Scientist: How does the starting minibinder sit on its target, dTDP-4-dehydrorhamnose 3,5-epimerase from Bacillota?

Target sequence: MYQLHKTKIDGCLELTPNIFNDHRGISIKPFHSDFFQTLGVEHNFNEDLMVISHKGVLRGMHLQNPPLQQAKLIYCASGSIFDVAVDVRKNSPTYGQHVAFYVDAVKHNIVYIPSGLAHGYLVLEDCTTVIYKMSSVYSPGLESGFRWDSAAIPWPVQNPILSDKDKSLPGFNDFVSIF

Starting design: HLTARQQVGDIFARHAPRVFLEVVAEAGDVSAAELRRRLHARATRRLERLAAREGISPETFRRIFRQLEKIARAYLDLLAAHGGPSPELRALFR

Co-folded model of the target and the binder:
Amino acid sequence: MYQLHKTKIDGCLELTPNIFNDHRGISIKPFHSDFFQTLGVEHNFNEDLMVISHKGVLRGMHLQNPPLQQAKLIYCASGSIFDVAVDVRKNSPTYGQHVAFYVDAVKHNIVYIPSGLAHGYLVLEDCTTVIYKMSSVYSPGLESGFRWDSAAIPWPVQNPILSDKDKSLPGFNDFVSIF
Amino acid sequence: HLTARQQVGDIFARHAPRVFLEVVAEAGDVSAAELRRRLHARATRRLERLAAREGISPETFRRIFRQLEKIARAYLDLLAAHGGPSPELRALFR
């Protein structure tokens, strides 16, 4: 049903779904509860988010803190992104390290991000549509994060388009993790 | 091997859920904004004492805790929204 690829960061996964193709087009199952149950990861998703962005937009680095921490499933319905997760679990052997993925609506690859990782992405094409499934609903008081350029992430961009909120995030060295 | 920021974050992670449940349970109320400010201060003082037992000075704790104050307020807001430390919230805060 899915081809599974583990990363160096424990619990952070890349999945490639089977693509069903016939004369009408294609169908893809980005999520299937029976399969995700076999992975032993949090997959009770309670909120979906769709984000449509211009090329060069960078969103991140974001996480939601306990007790409403979020596992996330992320894929492109159209376009492409450079997607990044940073491990901020203090007792993890990969604390402060990142993994990156090229995610697009050609491969239809999917990224699973466990709670305790900060997430961000760079939009590589105009009108890119990113879909999230998240295990906890949005809680603005529990949001935190750090500035996109402060964690040694090799972003393929020089001058990204950022929100004012993302511009004002603390540097990674000033970020306080409660994970 | 942890920095002071990581140590304060770890103390919060290990103790804050219990400490906020305790201060609200002892007060028997969390509905009024004025009360929540007092309970925030009470919980923060307990966390500061726990940090001191692990070798973190009060000055260092207070400086770093400023970055956690939003999260601490969110804990009290969640407790208020549920009418106090319900079984659901006790489970969620584990």

Colleague: Every structure here is a prediction, and the binding outcomes are computed from those models, not measured. The binder's first and third helices meet a target loop: Phe12, Ala13, Ile64, Leu68 and Ile71 gather around the target's Val176 and Ile178, while Arg5 and Gln67 make polar contacts with its Asp174. The binder's Tyr75, Leu78, Leu92 and Phe93 cover a second patch around target Pro67.

Scientist: What happens with Ala4 to Pro and Gln6 to His, in the binder's first helix? Ala4 has no steady contact, and Gln6 grazes target Lys90 and Tyr95.

Colleague: The pair is expected to enhance affinity, so this becomes the template, the design that further edits build on. His6 rests against both target residues and hydrogen-bonds to Tyr95. Its ring plausibly offers a broader surface, though Pro4 may also contribute.

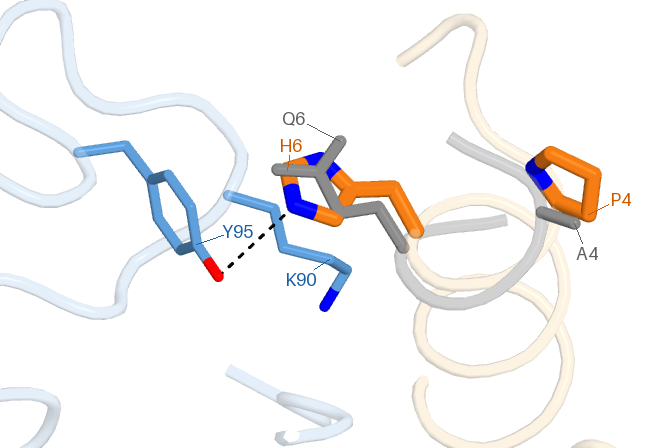
Gln6 to His and Ala4 to Pro near target Lys90 and Tyr95, with old side chains gray, new ones orange and target residues blue. These views use one predicted model apiece and draw its polar contacts as dashes; a bond that most other predictions lack is treated as absent in the text.

Scientist: Next come His1 to Tyr, Phe12 to Ser and Phe93 to Val. His1 brushes target Lys90 and Asn91, Phe12 meets Ile178, and Phe93 meets Pro67.

Colleague: Expected affinity falls sharply, and the template stays. No reliable bound arrangement emerges. Removing aromatic rings from both hydrophobic patches is a likely cause.

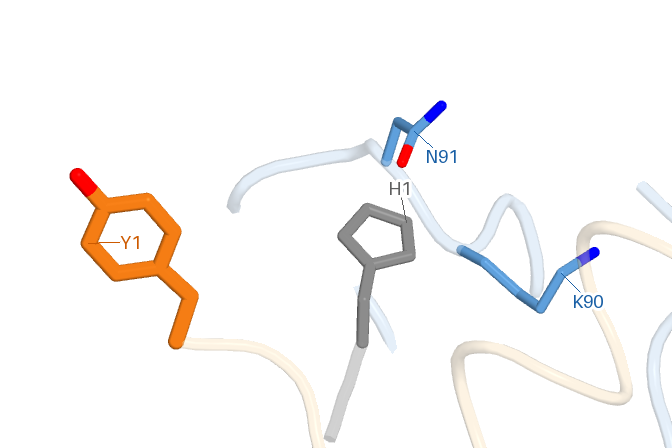
His1 to Tyr, overlaid on the template's pose, beside target Lys90 and Asn91.

Scientist: And Ala25 to Arg with Ala74 to Gly? Ala25 has no steady partner, while Ala74, in the third helix, lies against target Gly141 and Leu142.

Colleague: Predicted affinity is about the same, and neither edit is kept. Arg25 finds no partner, and Gly74 only skims Gly141. Binder Gln67 gains contact with target Asp174 as binder Leu68 loses Ile178, so the shifts may cancel.

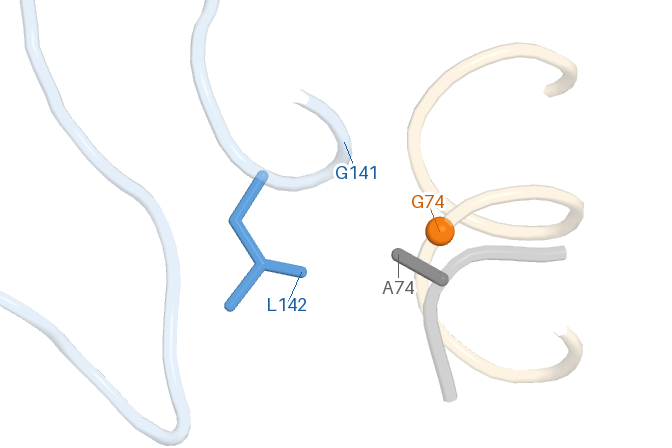
Ala74 to Gly beside target Gly141 and Leu142.

Scientist: What about Gly9 to Met, Tyr75 to Leu and Phe93 to Val? Gly9 lies close to target Lys90 and Val176 through Ile178. Tyr75 hydrogen-bonds to the target's Pro66 backbone and touches Leu142 and, like Phe93, Pro67.

Colleague: This step is expected to reduce affinity greatly and is dropped. The binder's placement becomes uncertain. Leucine cannot supply tyrosine's hydrogen bond, and methionine may crowd the loop.

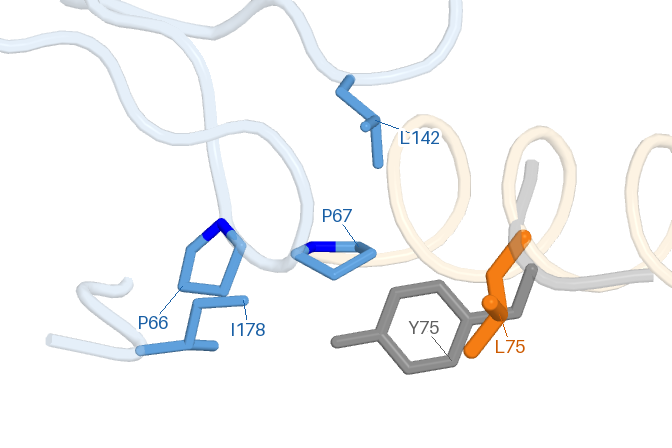
Tyr75 to Leu, overlaid on the template's pose, with target Pro66, Pro67, Leu142 and Ile178.

Scientist: Take Leu78 to Ser and Leu92 to Gly, in the third and fourth helices. Both leucines touch target Pro67, and Leu92 also reaches the target's Leu68.

Colleague: A large loss of affinity is predicted, so the leucines stay. Neither replacement holds a steady contact, which probably leaves this nonpolar patch poorly covered.

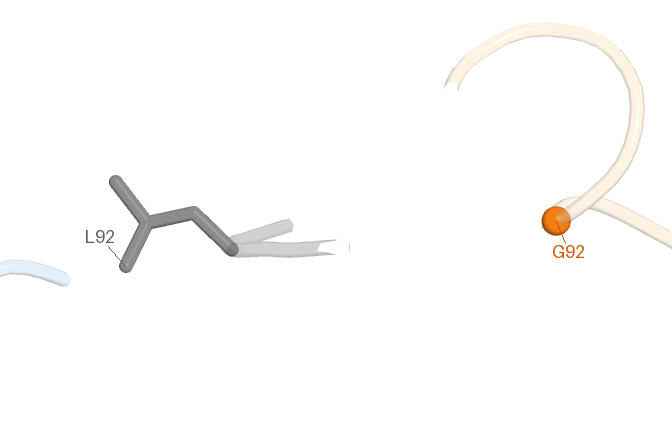
Leu92 to Gly, with the earlier binder overlaid on the new pose and no target residue near enough to draw.

Scientist: How about Leu68 to Phe and Leu78 to Met? The binder's Leu68 sits against target Val176 and Ile178, and Leu78 against Pro67.

Colleague: They are expected to reduce affinity substantially and are set aside. Both new residues keep those partners, but binder Ile71 loses target Ile178. Shape may matter as well as hydrophobicity, though the contacts hardly explain so large a drop.

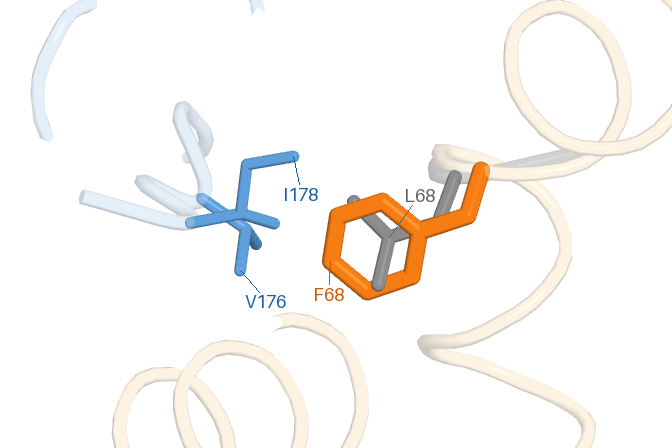
Binder Leu68 to Phe against target Val176 and Ile178.

Scientist: What follows from Phe12 to Tyr and Arg94 to Gln? Phe12 contacts target Ile178, and the terminal Arg94 has no steady partner.

Colleague: Predicted affinity declines, and the template stands. Tyr12 still meets Ile178, but binder Ala13 and Ile71 lose it, and Lys70 loses its hydrogen bond to target Pro140. New contacts with target Pro66 and Leu68 apparently don't compensate. The added hydroxyl may shift how the binder sits.

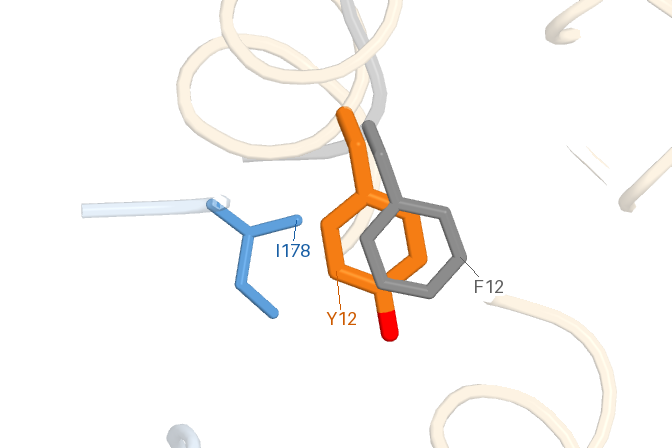
Phe12 to Tyr beside target Ile178.

Scientist: Suppose His6 to Gln, Phe12 to Tyr and Ala74 to Gly come together. On the target, His6 engages Lys90 and Tyr95, Phe12 meets Ile178, and Ala74 meets Gly141 and Leu142.

Colleague: That combination is expected to reduce affinity severely and is discarded. The model offers no dependable pose. Disturbing three contact sites at once may be too much.

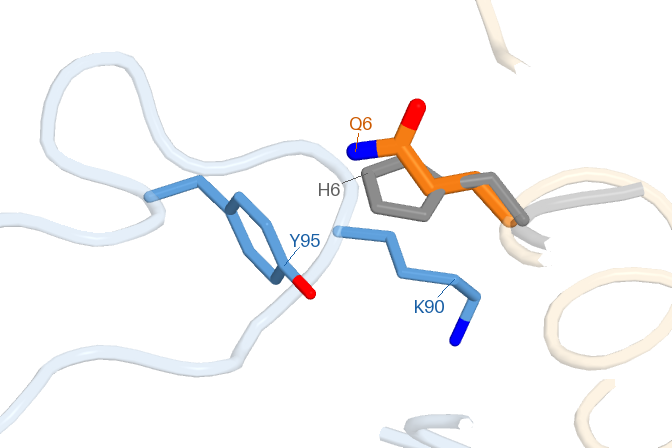
His6 to Gln near target Lys90 and Tyr95.

Scientist: And His1 to Gln, Arg5 to Trp and Lys70 to Trp? His1 grazes target Lys90 and Asn91. Arg5 hydrogen-bonds to the target backbone at Asn173 and Phe175, and Lys70 does so at Pro140.

Colleague: Modelled binding is far weaker, so nothing carries forward. There is no trustworthy placement to inspect, but bulky tryptophans probably cannot reproduce the backbone bonds of these long, flexible donors.

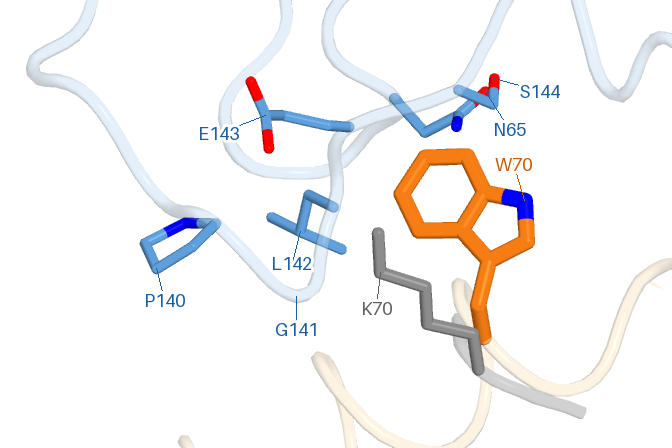
Lys70 to Trp, overlaid on the template's pose, near target Asn65 and Pro140 through Ser144.

Scientist: What of Gln7 to Leu, Glu59 to Ala and Ala74 to Gly? Only Ala74 has steady target contacts, with Gly141 and Leu142.

Colleague: These are expected to enhance affinity, and all three enter the template. Gly74 touches those residues lightly, while Leu7 and Ala59 stay off the interface. Binder Gln67 gains a hydrogen bond to the target's Val176 backbone and Leu78 reaches target Leu68, though bonds to Pro140 and Pro66 disappear. The binder may settle differently, but Gly74 brought no gain alongside Arg25, so it cannot take the credit alone.

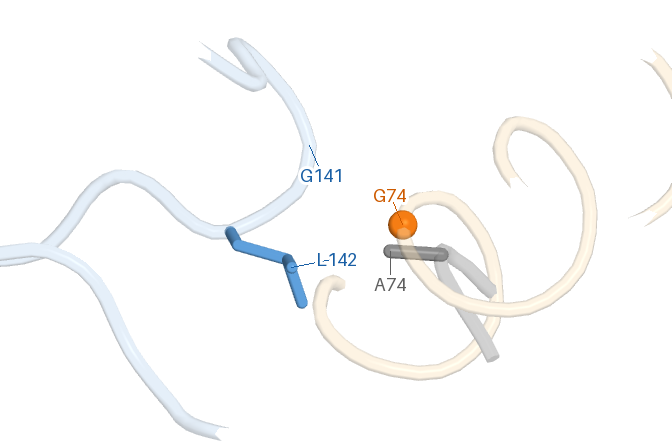
Ala74 to Gly next to target Gly141 and Leu142.

Scientist: Then Phe12 to Tyr with Gln67 to Phe? Phe12 meets target Ile178, and Gln67 bonds to the backbone of target Asp174 and Val176.

Colleague: Expected affinity drops steeply, leaving the template unchanged. Tyr12 keeps Ile178, and Phe67 lies against target Pro170, Asp174 and Val176 without those hydrogen bonds. Binder Lys70 also loses a backbone bond to target Glu143. Lost polar pairing is a likely cause, though Tyr12 may share the blame.

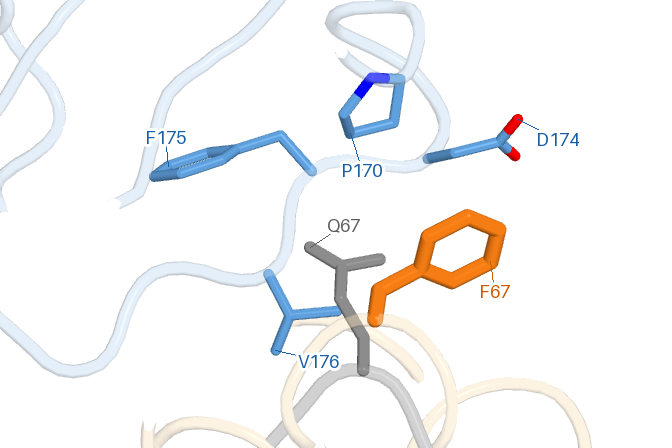
Gln67 to Phe among target Pro170, Asp174, Phe175 and Val176.

Scientist: How do Leu39 to Phe, Arg73 to Asp and Arg90 to Glu fare? They lie in the second, third and fourth helices, all without steady target contacts.

Colleague: Predicted affinity rises, making this the template. Only Asp73 reaches the target, brushing Gly141, while Gln67 loses its bond to target Val176 and Leu92 loosens from Pro67. The contacts don't explain the gain; altered charge or internal packing might.

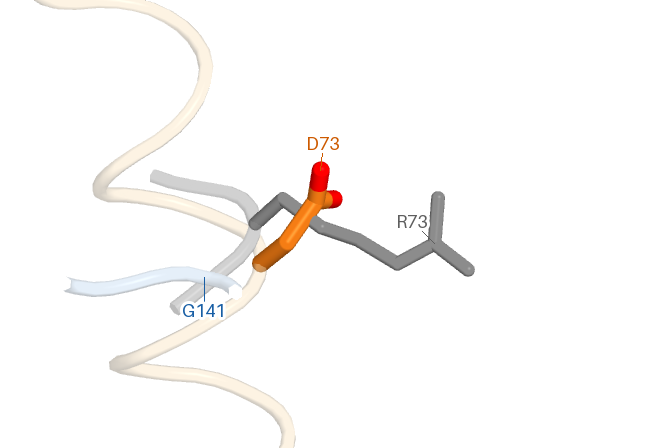
Arg73 to Asp near target Gly141.

Scientist: Consider Asp10 to Ile, Leu68 to Pro and Leu92 to Val. Asp10 and Leu92 skim target Lys90 and Pro67 respectively, and binder Leu68 rests on Val176 and Ile178.

Colleague: The step is expected to reduce affinity heavily and is not kept. No convincing complex is predicted. Proline within the third helix probably distorts a main binding element.

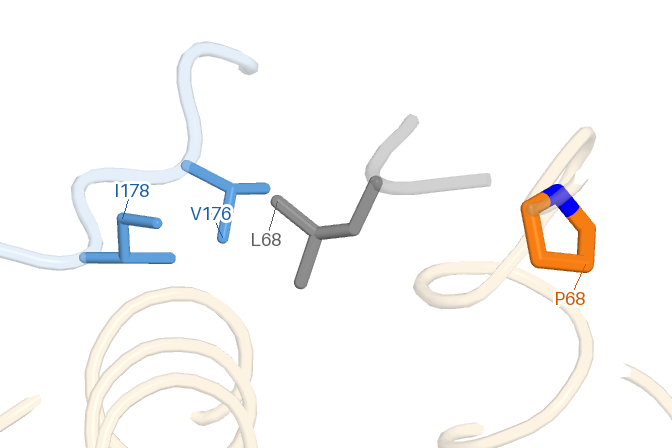
Binder Leu68 to Pro, overlaid on the template's pose, with target Val176 and Ile178.

Scientist: What about Gly9 to Gln and Leu78 to Glu? Gly9 sits close to target Lys90 and Val176 through Ile178, and Leu78 covers target Pro67 and Leu68.

Colleague: Much weaker binding is predicted, so the template holds. The pose is unresolved, but glutamate would put charge against a nonpolar patch, and glutamine may not fit where glycine does.

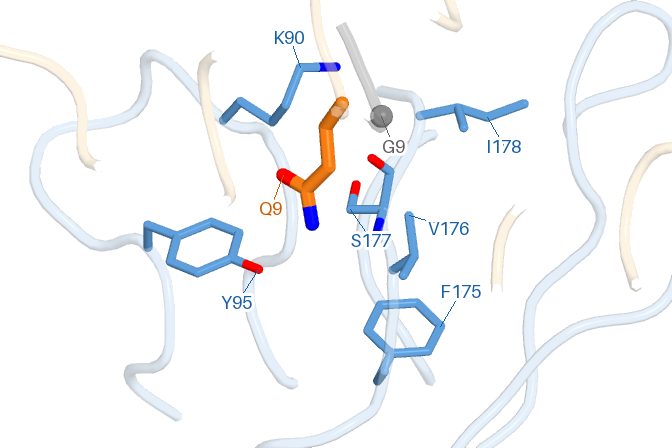
Gly9 to Gln near target Lys90, Tyr95 and Phe175 through Ile178.

Scientist: And His1 to Arg, His6 to Gln and Gly74 to Ala? His1 grazes target Tyr95, His6 engages Lys90 and Tyr95, and Gly74 skims Ser139, Gly141 and Leu142.

Colleague: Together they are expected to reduce affinity, and none is adopted. Arg1 has no steady contact, and Gln6 merely brushes Tyr95. Ala74 sits more firmly on Gly141 and Leu142, and binder Ile71 and Leu92 gain contacts, but binder Leu68 and Tyr75 lose Ile178 and Leu142 respectively. Losing the histidine's packing and hydrogen bond plausibly contributes.

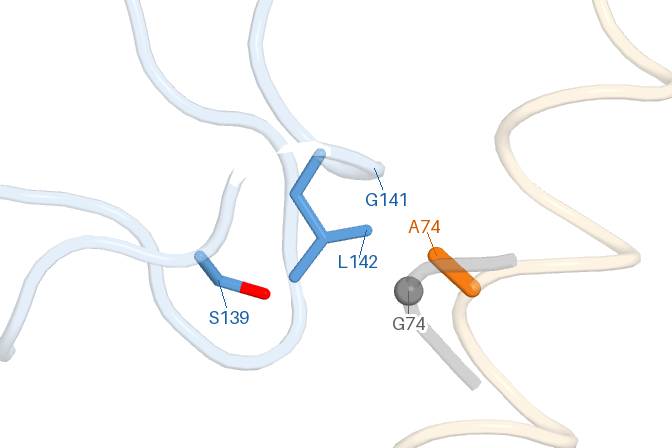
Gly74 to Ala beside target Ser139, Gly141 and Leu142.

Scientist: Take Ala13 to Tyr, Gln67 to Asn and Lys70 to Gln. On the target, Ala13 touches Ile178, Gln67 engages Asp174 and Val176, and Lys70 lies along Gly141 while bonding to the Glu143 backbone.

Colleague: Computed affinity falls a long way, and the edits are dropped. Asn67 and Gln70 keep the backbone bonds, and Tyr13 adds target Pro66. However, Gln70 loses Gly141 and binder Leu68 loses Ile178. Shorter donors and a larger ring may strain the fit, despite contacts gained elsewhere.

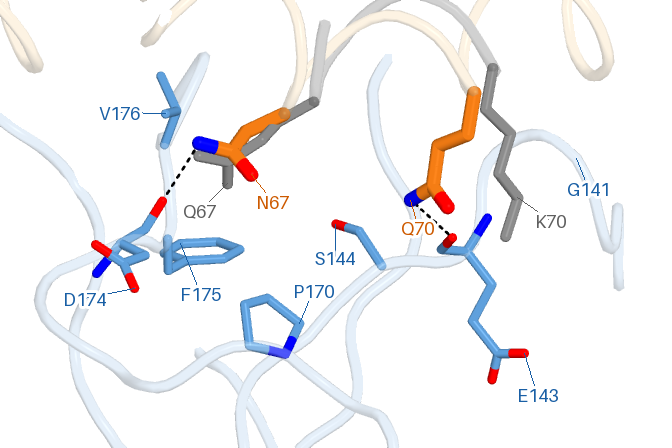
Gln67 to Asn and Lys70 to Gln near target Gly141, Glu143, Asp174 and Val176.

Scientist: What happens with Arg5 to Asn, Ala13 to Trp and Asp73 to Thr? Arg5 bonds to the target backbone at Asn173 and Phe175 and lies across Asn173, Asp174 and Val176. Ala13 touches Ile178, and Asp73 brushes Gly141.

Colleague: This is expected to reduce affinity, so the template remains. Asn5 bonds to the Asp174 and Phe175 backbone but rests only against Val176. Trp13 adds target Pro66 and Pro67, Thr73 settles against Gly141, and Gln67 regains its Val176 bond. Those additions may not make up for arginine's reach and charge.

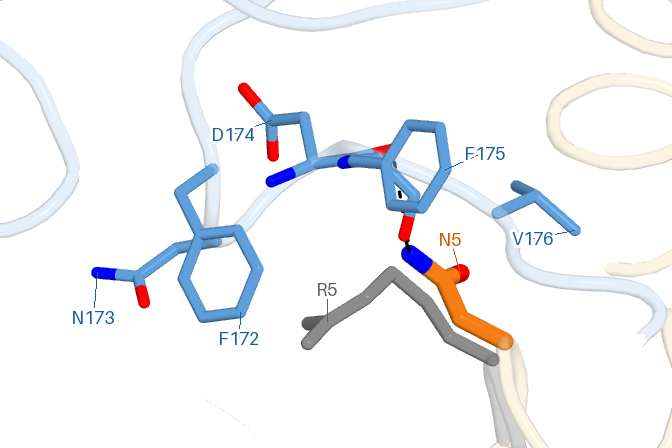
Arg5 to Asn beside target Phe172 through Val176.

Scientist: Which design comes out best overall?

Colleague: The template carrying Pro4, His6, Leu7, Phe39, Ala59, Asp73, Gly74 and Glu90. Its interface is confidently modelled, and its expected affinity is far above the starting design's.

Final design: HLTPRHLVGDIFARHAPRVFLEVVAEAGDVSAAELRRRFHARATRRLERLAAREGISPATFRRIFRQLEKIADGYLDLLAAHGGPSPELEALFR

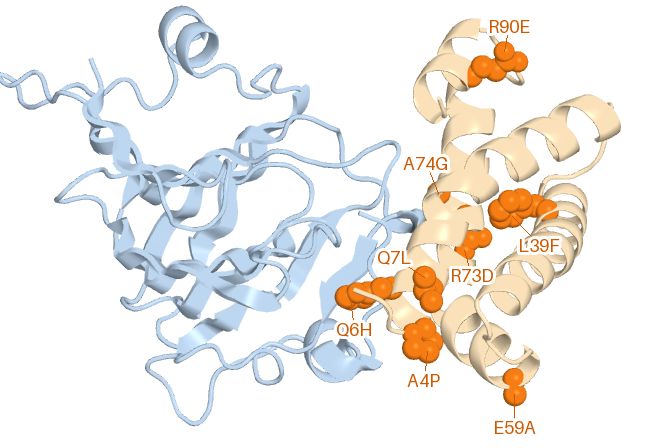
The whole final complex, with the target pale blue, the binder pale orange and side chains that differ from the start as orange spheres.

Scientist: So what does this target want from a binder?

Colleague: The predictions favor hydrophobic cover on two patches: binder Phe12, Ala13, Ile64 and Leu68 around target Val176 and Ile178, and binder Tyr75, Leu78 and Phe93 around target Pro67. Beside these, they favor long hydrogen-bond donors, Arg5, Gln67 and Lys70, reaching the target backbone, with His6 against target Lys90 and Tyr95.

The edits came in groups, so rules for single positions remain inferences. Still, the predictions favor keeping binder positions 9 and 13 small, and avoiding tyrosine at 12, proline or extra bulk at 68, small or polar replacements for the large hydrophobic residues, and aromatic or shorter replacements for the long donors.